Scientist: A glutamate sits on a helix of our target, a DUF771 domain-containing protein from Ligilactobacillus, with a nanobody's side chains gathered around it. Here are the two chains.

The target is: MQALKAEVTIQVPENMVLVDKTEYLALKEQPELGKIWTVADMNRELGLRKGLDWLRWFLRRNKAEIKDWCNISDLESGKQRYRIKPSGARKWFEENALKIDWDEPLPK

The starting nanobody is: QLQLVESGGGLVQAGGSLRLSCTASGSVYYMGWFRQGPGKEREFVAYINWYSGRAYYADSVKGRFTISRDNAKNTLYLQMNSLKSEDTAVYYCAAIASGGGYKIVWGKGTRVTVSS

In silico complex, binder last:
């Protein structure tokens, strides 16, 4: 196969910088370091577009898998609010998005 | 109304290779492959985040299967190498559409048979 070669110089705009992709991703996660989400925050930030009762039910159903980033074990009394670590939630939903039955109805 | 059309299934000898394709009719957030072997439940194979390109694989296919995408053709690929009889299944394309909330759309499936 014949190939054409071109030498191109791409200037970085004055309002922009080049950074390593790994470092860029780490920097984007820093604003959320130490931040805690409610279920409503998670729904909004991840774009899940689910009912909040559905999400609460769903999180409880997945208790064993989410303990590292959700205080699910502390919610038995109903006296505490959900506390969700953003990075853990982002990773878990990213890794499980197509494995979830998003259409499963809320139990009565 | 996202629609998914799979192709590339067929009969192949063990140790052989096959490439599956799935073309989506609209914008997707995630696309992937599941499979259902004879007498088994549908199981996860691999999927990709359409925007980041990050891929996820079931343990049973890691190192043998590669998922990829072609943004210009709106097409997902599954390159299947070192095929085993256990890989015999109907392979289903699955996707979550962009902006439509999290709902999985399924293709009709394409049959892969691995013979000894």
């Amino acid at each position: 196969m014949q190939a054409l070669k071109a030498e191109v110089t791409i200037q970085v705009p004055e309002n922009m910088v080049l950074v390593d992709k790994t470092e860029y991703l780490a920097l984007k996660e820093q604003p959320e370091l130490g931040k805690i989400w409610t279920v409503a925050d998670m729904n909004r930030e991840l774009g899940l577009r689910k009912g909040l009762d559905w999400l609460r039910w769903f999180l409880r159903r997945n208790k064993a898998e989410i303990k590292d980033w959700c205080n699910i074990s502390d919610l038995e009394s109903g006296k505490q609010r959900y506390r969700i670590k953003p990075s853990g939630a982002r990773k878990w939903f990213e890794e499980n998005a197509l494995k979830i039955d998003w259409d499963e109805p809320l139990p009565k | 109304q996202l629609q998914l059309v799979e192709s590339g299934g067929g009969l192949v000898q063990a140790g052989g290779s096959l490439r599956l394709s799935c073309t989506a009719s609209g914008s997707v957030y995630y696309m992937g492959w599941f499979r259902q072997g004879p007498g088994k439940e549908r199981e996860f194979v691999a999927y990709i985040n359409w925007y980041s390109g990050r891929a996820y694989y079931a343990d049973s296919v890691k190192g043998r299967f590669t998922i990829s995408r072609d943004n210009a053709k709106n097409t997902l690929y599954l390159q299947m190498n070192s095929l085993k009889s256990e890989d015999t299944a109907v392979y289903y394309c699955a996707a979550i559409a962009s902006g439509g909330g999290y709902k999985i759309v399924w293709g009709k499936g394409t049959r892969v048979t691995v013979s000894s």

How do they meet?

Colleague: The structures and outcomes here are all computational estimates, and none has been measured. Numbering runs sequentially along each chain, with no antibody scheme. Your glutamate is target Glu94, which takes hydrogen bonds from binder Asn49 and Tyr56. Binder Tyr47 hydrogen-bonds to the backbone of target Glu94, Glu95 and Asn96. Further along the helix, target Leu98 is surrounded by binder Tyr30, Phe34, Tyr47, Ile96 and Ile104. Binder Phe44 rests against target Lys99, while binder Tyr102 lies against target Gly47, Leu48, Ala97 and Trp102.

Scientist: The first trial changes the binder with Tyr30Ile in CDR1 and Arg54Val in CDR2. What happens?

Colleague: The pair is predicted to be tolerated, with no gain, so the starting design remains the parent, the best design so far. Ile30 keeps the tyrosine's contact with target Glu94 and Leu98 but not Ala97. Val54 loses the arginine's faint touch on Glu94, and binder Tyr56 stops packing against that glutamate. These contacts seem dispensable in this setting.

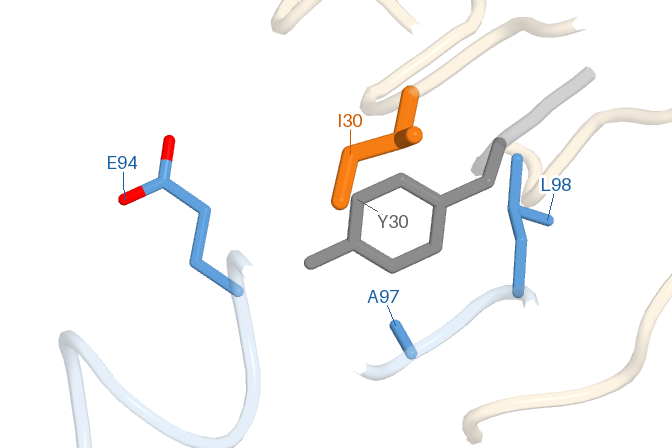
Binder Tyr30Ile, with the old side chain in gray, the new one in orange, and target Glu94, Ala97 and Leu98 in blue. These views use one predicted model apiece and draw its polar contacts as dashes; the description keeps to bonds found in a majority of the models.

Scientist: What about Lys103Arg, in CDR3?

Colleague: It ranks about the same and is not kept. The lysine only grazes target Trp102 and Asp103, and the arginine cannot be placed reliably. Exchanging one flexible positive side chain for another at the rim plausibly changes little.

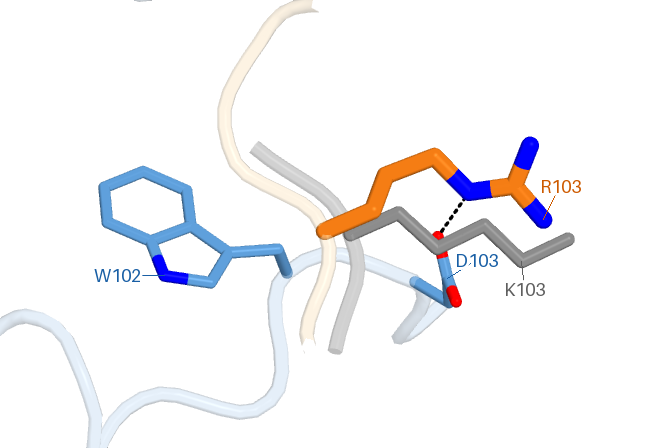
Binder Lys103Arg beside target Trp102 and Asp103.

Scientist: And Tyr47His at the start of CDR2, with Ala94Leu at the base of CDR3?

Colleague: That ranks worse. In the parent, Tyr47 bonds to the target helix backbone and packs against Glu95 and Leu98, while binder Ala94 just brushes that leucine. The variant's arrangement is uncertain. Histidine may be too short to make the same bonds, or the added leucine may crowd the helix, but the trial cannot separate the two.

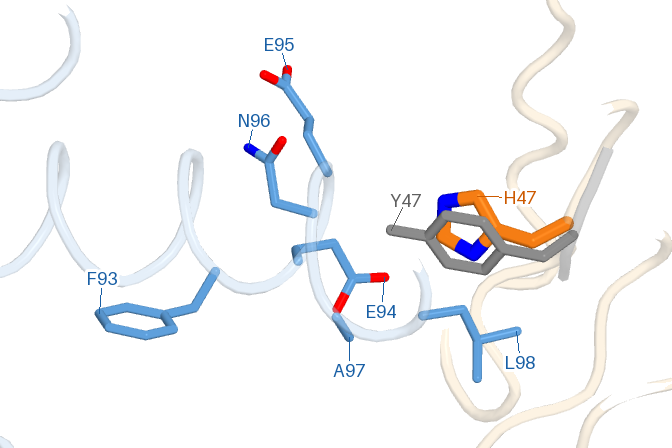
Binder Tyr47His, overlaid on the parent's pose, with target Phe93, Glu94, Glu95, Asn96, Ala97 and Leu98.

Scientist: How do Tyr29Arg, in CDR1, and Lys103His fare together?

Colleague: The modelled interface improves, and both enter the parent. His103 hydrogen-bonds to target Asp103, which the lysine hardly reached. Arg29 lightly touches target Leu46 and Gly47, whereas the tyrosine had no consistent partner. The backbone of binder Gly99 loses its hydrogen bond to target Arg49. The histidine's bond is an appealing explanation, though either mutation could contribute.

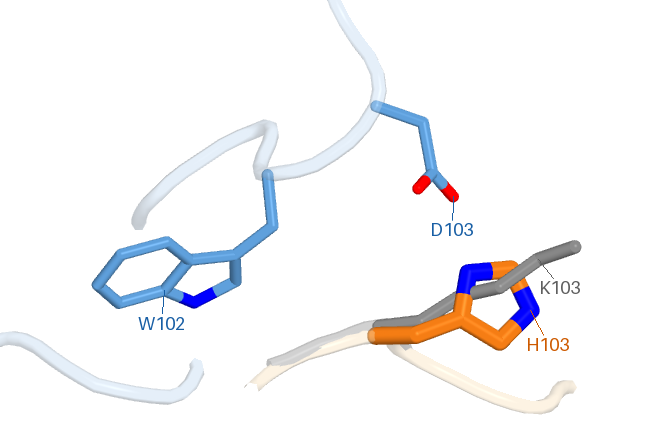
Binder Lys103His beside target Trp102 and Asp103.

Scientist: Next comes Tyr47Arg, paired with Ile96Met in CDR3.

Colleague: It ranks far worse, with no dependable pose. The mutations replace both the tyrosine that bonds to the helix backbone and the isoleucine that covers target Ala97 and Leu98. Arginine and methionine are long and flexible, so they probably reproduce those fitted shapes poorly.

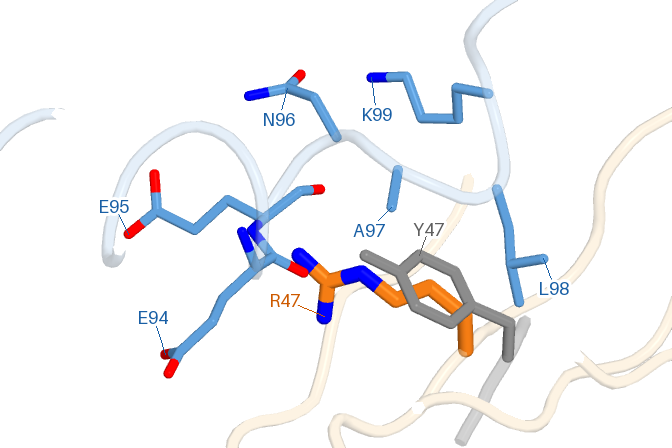
Binder Tyr47Arg with target Glu94, Glu95, Asn96, Ala97, Leu98 and Lys99.

Scientist: What does Asn49Lys do in CDR2?

Colleague: The ranking is essentially unchanged, so Asn49 stays. Lysine still packs against target Glu94 and replaces the hydrogen bond with a salt bridge. An exposed charge pair has to pay for displacing water and ordering a long side chain, which may cancel its benefit here.

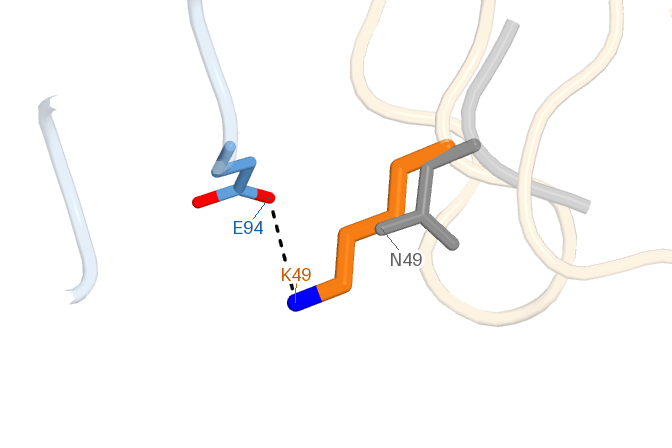
Binder Asn49Lys beside target Glu94.

Scientist: And Ile96Asn, on its own?

Colleague: It is predicted to be damaging. Isoleucine offers a branched hydrocarbon surface to target Ala97 and Leu98, whose side chains cannot hydrogen-bond with an amide. The asparagine's position is unresolved, but this single mutation suggests that the spot needs nonpolar packing.

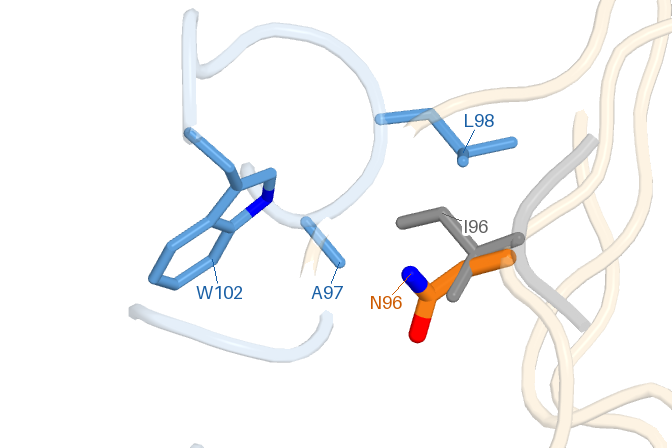
Binder Ile96Asn with target Ala97, Leu98 and Trp102.

Scientist: Suppose Tyr56Arg, at the far end of CDR2, comes with Tyr102Trp in CDR3.

Colleague: Then the modelled interface deteriorates. Binder Tyr56 hydrogen-bonds to target Glu94 and lies against it and Glu95. Binder Tyr102 spans the target's helix and neighbouring loops, and in this parent also makes a backbone-to-backbone hydrogen bond with target Leu48. Neither replacement has a trustworthy placement. Arginine may lose the ring's packing, and tryptophan may be too bulky.

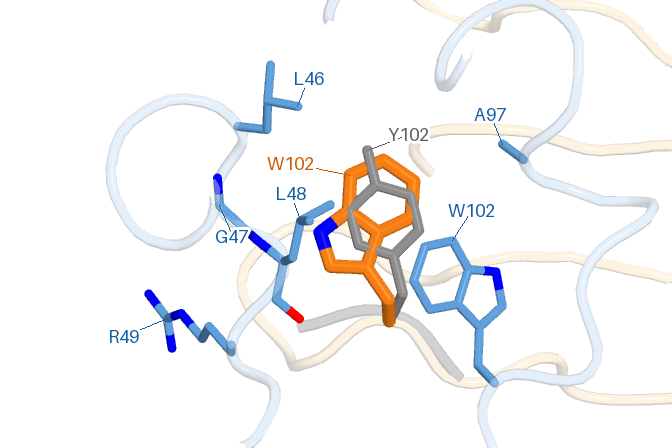
Binder Tyr102Trp, overlaid on the parent's pose, with target Leu46, Gly47, Leu48, Arg49, Ala97 and Trp102.

Scientist: What comes of Tyr30Val with Tyr56Lys?

Colleague: The design ranks worse. In this parent both tyrosines hydrogen-bond to target Glu94, and Tyr30 also packs against target Ala97 and Leu98. The new contacts cannot be read reliably, but a positive charge near the glutamate apparently does not make up for removing both rings. Since isoleucine was tolerated at binder position 30 earlier, valine need not be the cause.

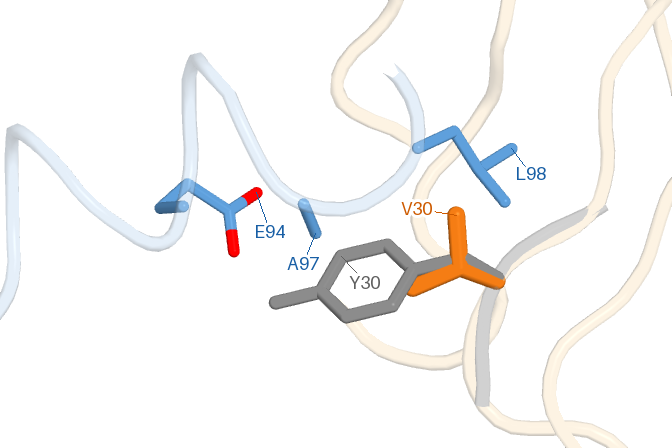
Binder Tyr30Val, overlaid on the parent's pose, with target Glu94, Ala97 and Leu98.

Scientist: How about its neighbour, with Met31Asp?

Colleague: That mutation is predicted to be damaging. Methionine only skims target Leu98, and the variant has no clear pose, so the contacts explain little. This position usually points into a nanobody's core, where a charge could unsettle the fold beneath the loops.

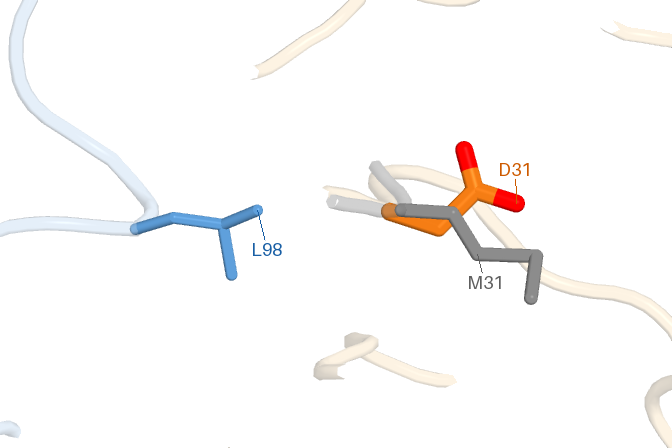
Binder Met31Asp, overlaid on the parent's pose, with target Leu98.

Scientist: Now take Ser52Asp, in CDR2, with Ile96Leu.

Colleague: It ranks worse than the parent, and its geometry is uncertain. Ser52 sits just within reach of target Glu94, so aspartate could bring like charges together. Leucine is still hydrophobic but branches differently from isoleucine, and may fit target Ala97 and Leu98 less well. Either could account for the result.

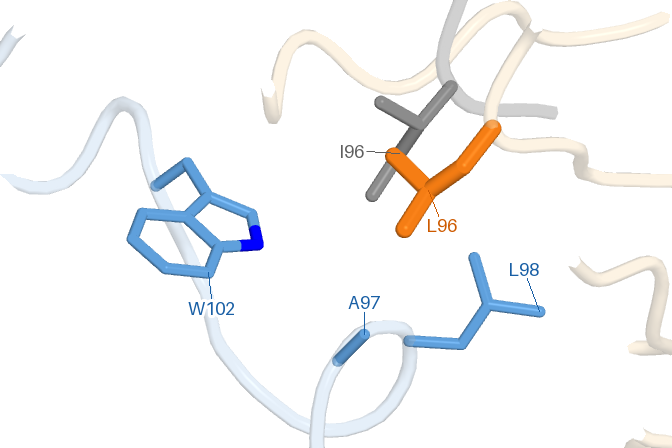
Binder Ile96Leu with target Ala97, Leu98 and Trp102.

Scientist: What if Tyr102Trp is combined with Tyr47Gly?

Colleague: The modelled interface deteriorates, with neither residue placed convincingly. Glycine has no side chain to replace Tyr47's bonds to the helix, and tryptophan must fit where binder Tyr102 meets target Gly47 and Leu48. The tryptophan has appeared only alongside other mutations, so its own effect is unknown.

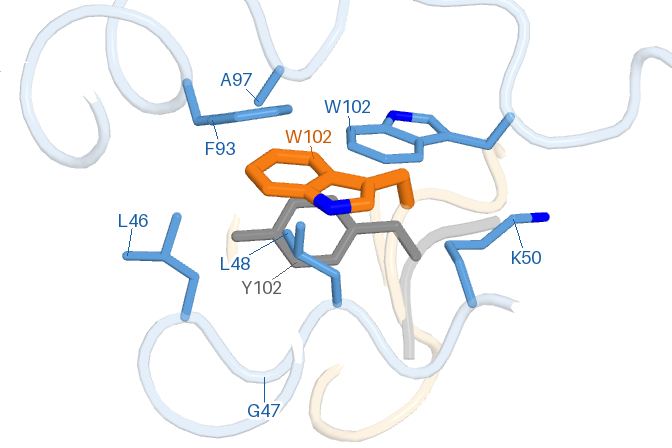
Binder Tyr102Trp, overlaid on the parent's pose, with target Leu46, Gly47, Leu48, Lys50, Phe93, Ala97 and Trp102.

Scientist: Back in CDR2, what does Asn49Tyr do?

Colleague: It is predicted to be advantageous and is carried forward. Tyr49 packs against target Glu94 without the asparagine's hydrogen bond. Meanwhile binder Arg54 gains a salt bridge to that glutamate, and binder Tyr47 gains packing against target Lys99. The ring may help by settling its neighbours, which would fit the lack of gain when Lys49 made a salt bridge directly.

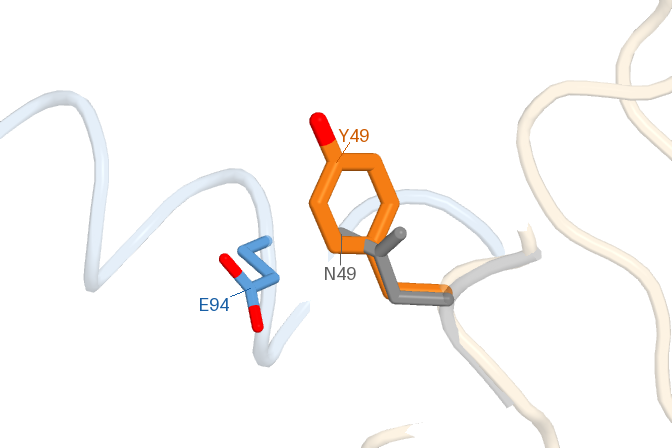
Binder Asn49Tyr beside target Glu94, with the earlier binder overlaid on the new pose.

Scientist: And Ile104Thr, at the end of CDR3?

Colleague: This ranks better and becomes the parent. Isoleucine packed against target Leu98 and Trp102, whereas threonine only brushes those and target Ile100 and Asp103. Binder Ala94 now packs against Leu98, and binder Tyr30 ceases to. Perhaps the smaller side chain lets the target's leucine seat differently, though the contacts alone do not clearly explain the gain.

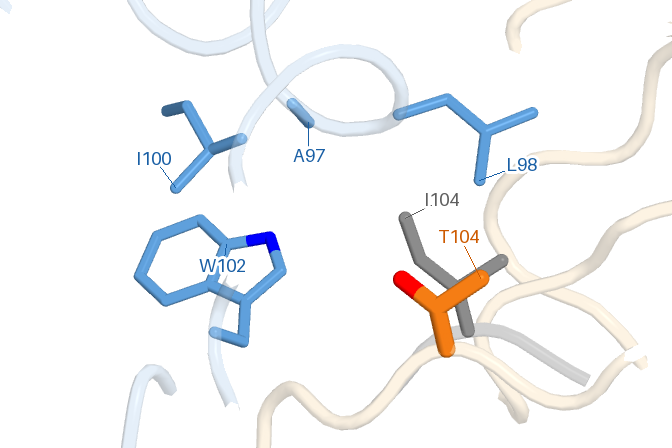
Binder Ile104Thr with target Ala97, Leu98, Ile100 and Trp102.

Scientist: Tyr30Phe removes a hydroxyl. How does that fare?

Colleague: It ranks worse. Both rings lie against target Glu94 and Ala97, so packing does not explain the difference. Tyr30 hydrogen-bonds to Glu94 in some related models, though not in this parent. The hydroxyl may suit a ring in these polar surroundings, but the earlier tolerance of isoleucine argues against a universal need for it.

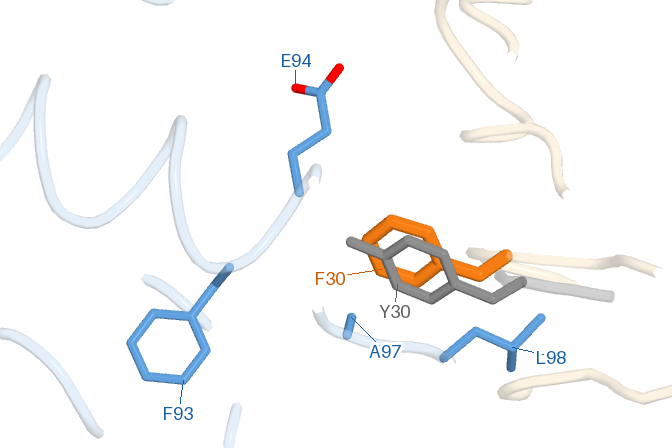
Binder Tyr30Phe with target Phe93, Glu94, Ala97 and Leu98.

Scientist: What about Tyr51Gly, in CDR2, together with His103Arg?

Colleague: The combination is predicted to be damaging. Arg103 turns the hydrogen bond with target Asp103 into a salt bridge, while binder Tyr47 loses a hydrogen bond that the parent makes to the backbone of target Ala97. Neither residue at binder position 51 holds a lasting contact, but glycine could loosen the loop. The loss cannot be assigned to one mutation.

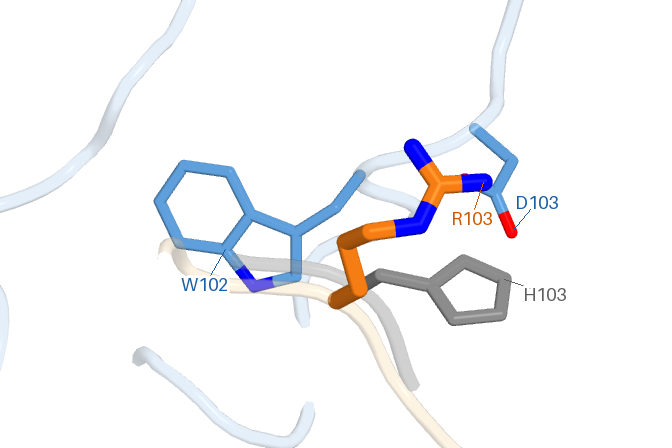
Binder His103Arg beside target Trp102 and Asp103.

Scientist: And Ser98Ala, within CDR3?

Colleague: It is predicted to be tolerated, ranking level with the parent, which keeps its serine. Neither side chain engages the target consistently, so the hydroxyl probably matters little.

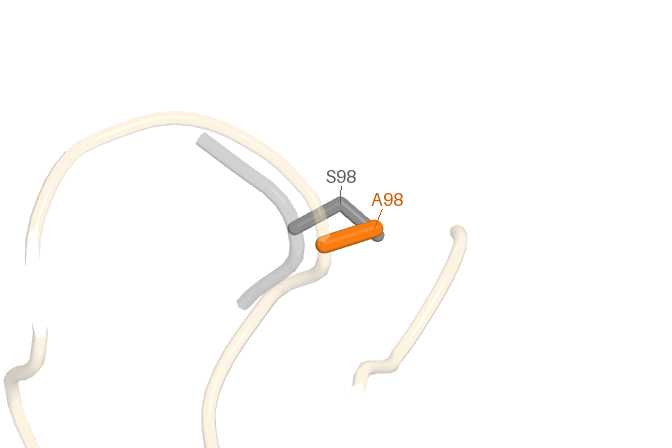
Binder Ser98Ala, with no target residue near enough to be drawn.

Scientist: What happens with the reversion Tyr49Asn plus Ser52Tyr?

Colleague: The modelled interface deteriorates. Asn49 recovers its hydrogen bond to target Glu94, binder Tyr30 gains one too, and binder Tyr47 picks up packing against target Glu95. However, binder Arg54 loses its salt bridge, and Tyr52 lacks even the serine's slight contact with Glu94. This supports the idea that Tyr49 helps position Arg54, and added hydrogen bonds evidently do not guarantee a better ranking.

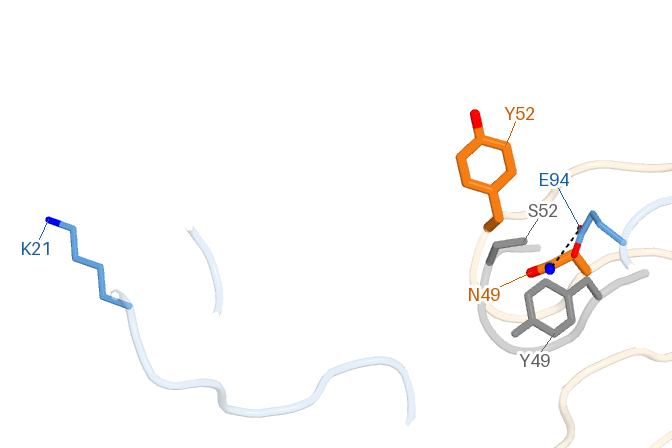
Binder Tyr49Asn and Ser52Tyr with target Lys21 and Glu94.

Scientist: How does Ser52Ala do with Gly99Glu, in CDR3?

Colleague: The pair ranks better, and both are kept. Ala52 gives up the serine's marginal touch on target Glu94, and binder position 99 has no stable contact before or after. The contacts offer no explanation. A change in loop shape or flexibility is possible, from either mutation.

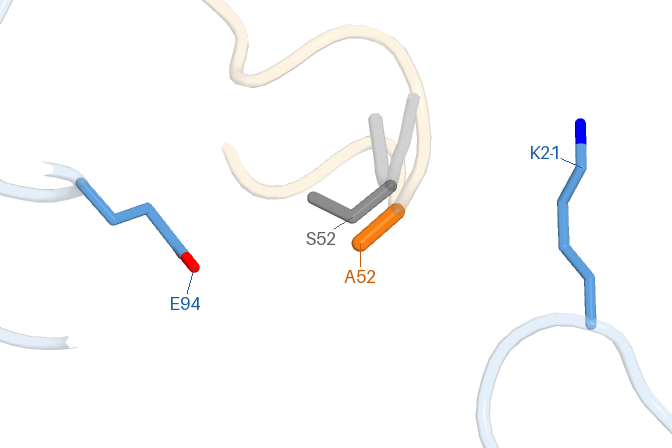
Binder Ser52Ala with target Lys21 and Glu94.

Scientist: Which design is best overall?

Colleague: That last one, carrying Tyr29Arg, Asn49Tyr, Ser52Ala, Gly99Glu, Lys103His and Ile104Thr. It ranks far better than the start, and its predicted interface is moderately confident.

Its sequence is: QLQLVESGGGLVQAGGSLRLSCTASGSVRYMGWFRQGPGKEREFVAYIYWYAGRAYYADSVKGRFTISRDNAKNTLYLQMNSLKSEDTAVYYCAAIASEGGYHTVWGKGTRVTVSS

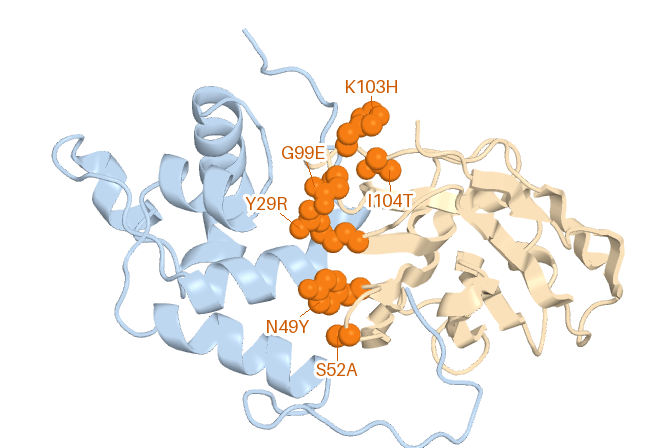
The whole final complex, with the target in pale blue, the binder in pale orange, and side chains that differ from the start as orange spheres.

Scientist: So what does this target want from a binder?

Colleague: The predictions favor a close fit along the target helix from Glu94 to Lys99. Around Glu94 they favor tyrosines at binder positions 30, 49 and 56, with Arg54 supplying the salt bridge. Binder Tyr47 bonds to the helix backbone, and every variant replacing it ranks worse, although each carries another mutation. Target Ala97 and Leu98 suit the branched, nonpolar binder Ile96. Binder Phe34 and Ala94 complete the packing at Leu98, and Phe44 covers target Lys99, though neither phenylalanine is varied.

Toward the target's loops, the favored design keeps binder Tyr102, offers His103 to target Asp103, and has the small, polar Thr104. The predictions discourage a polar residue at binder position 96, an aspartate at 31, and phenylalanine at 30. They also give no reason to add lysine or arginine simply because a target acid is near: at binder positions 49, 56 and 103, variants that do so rank level or worse.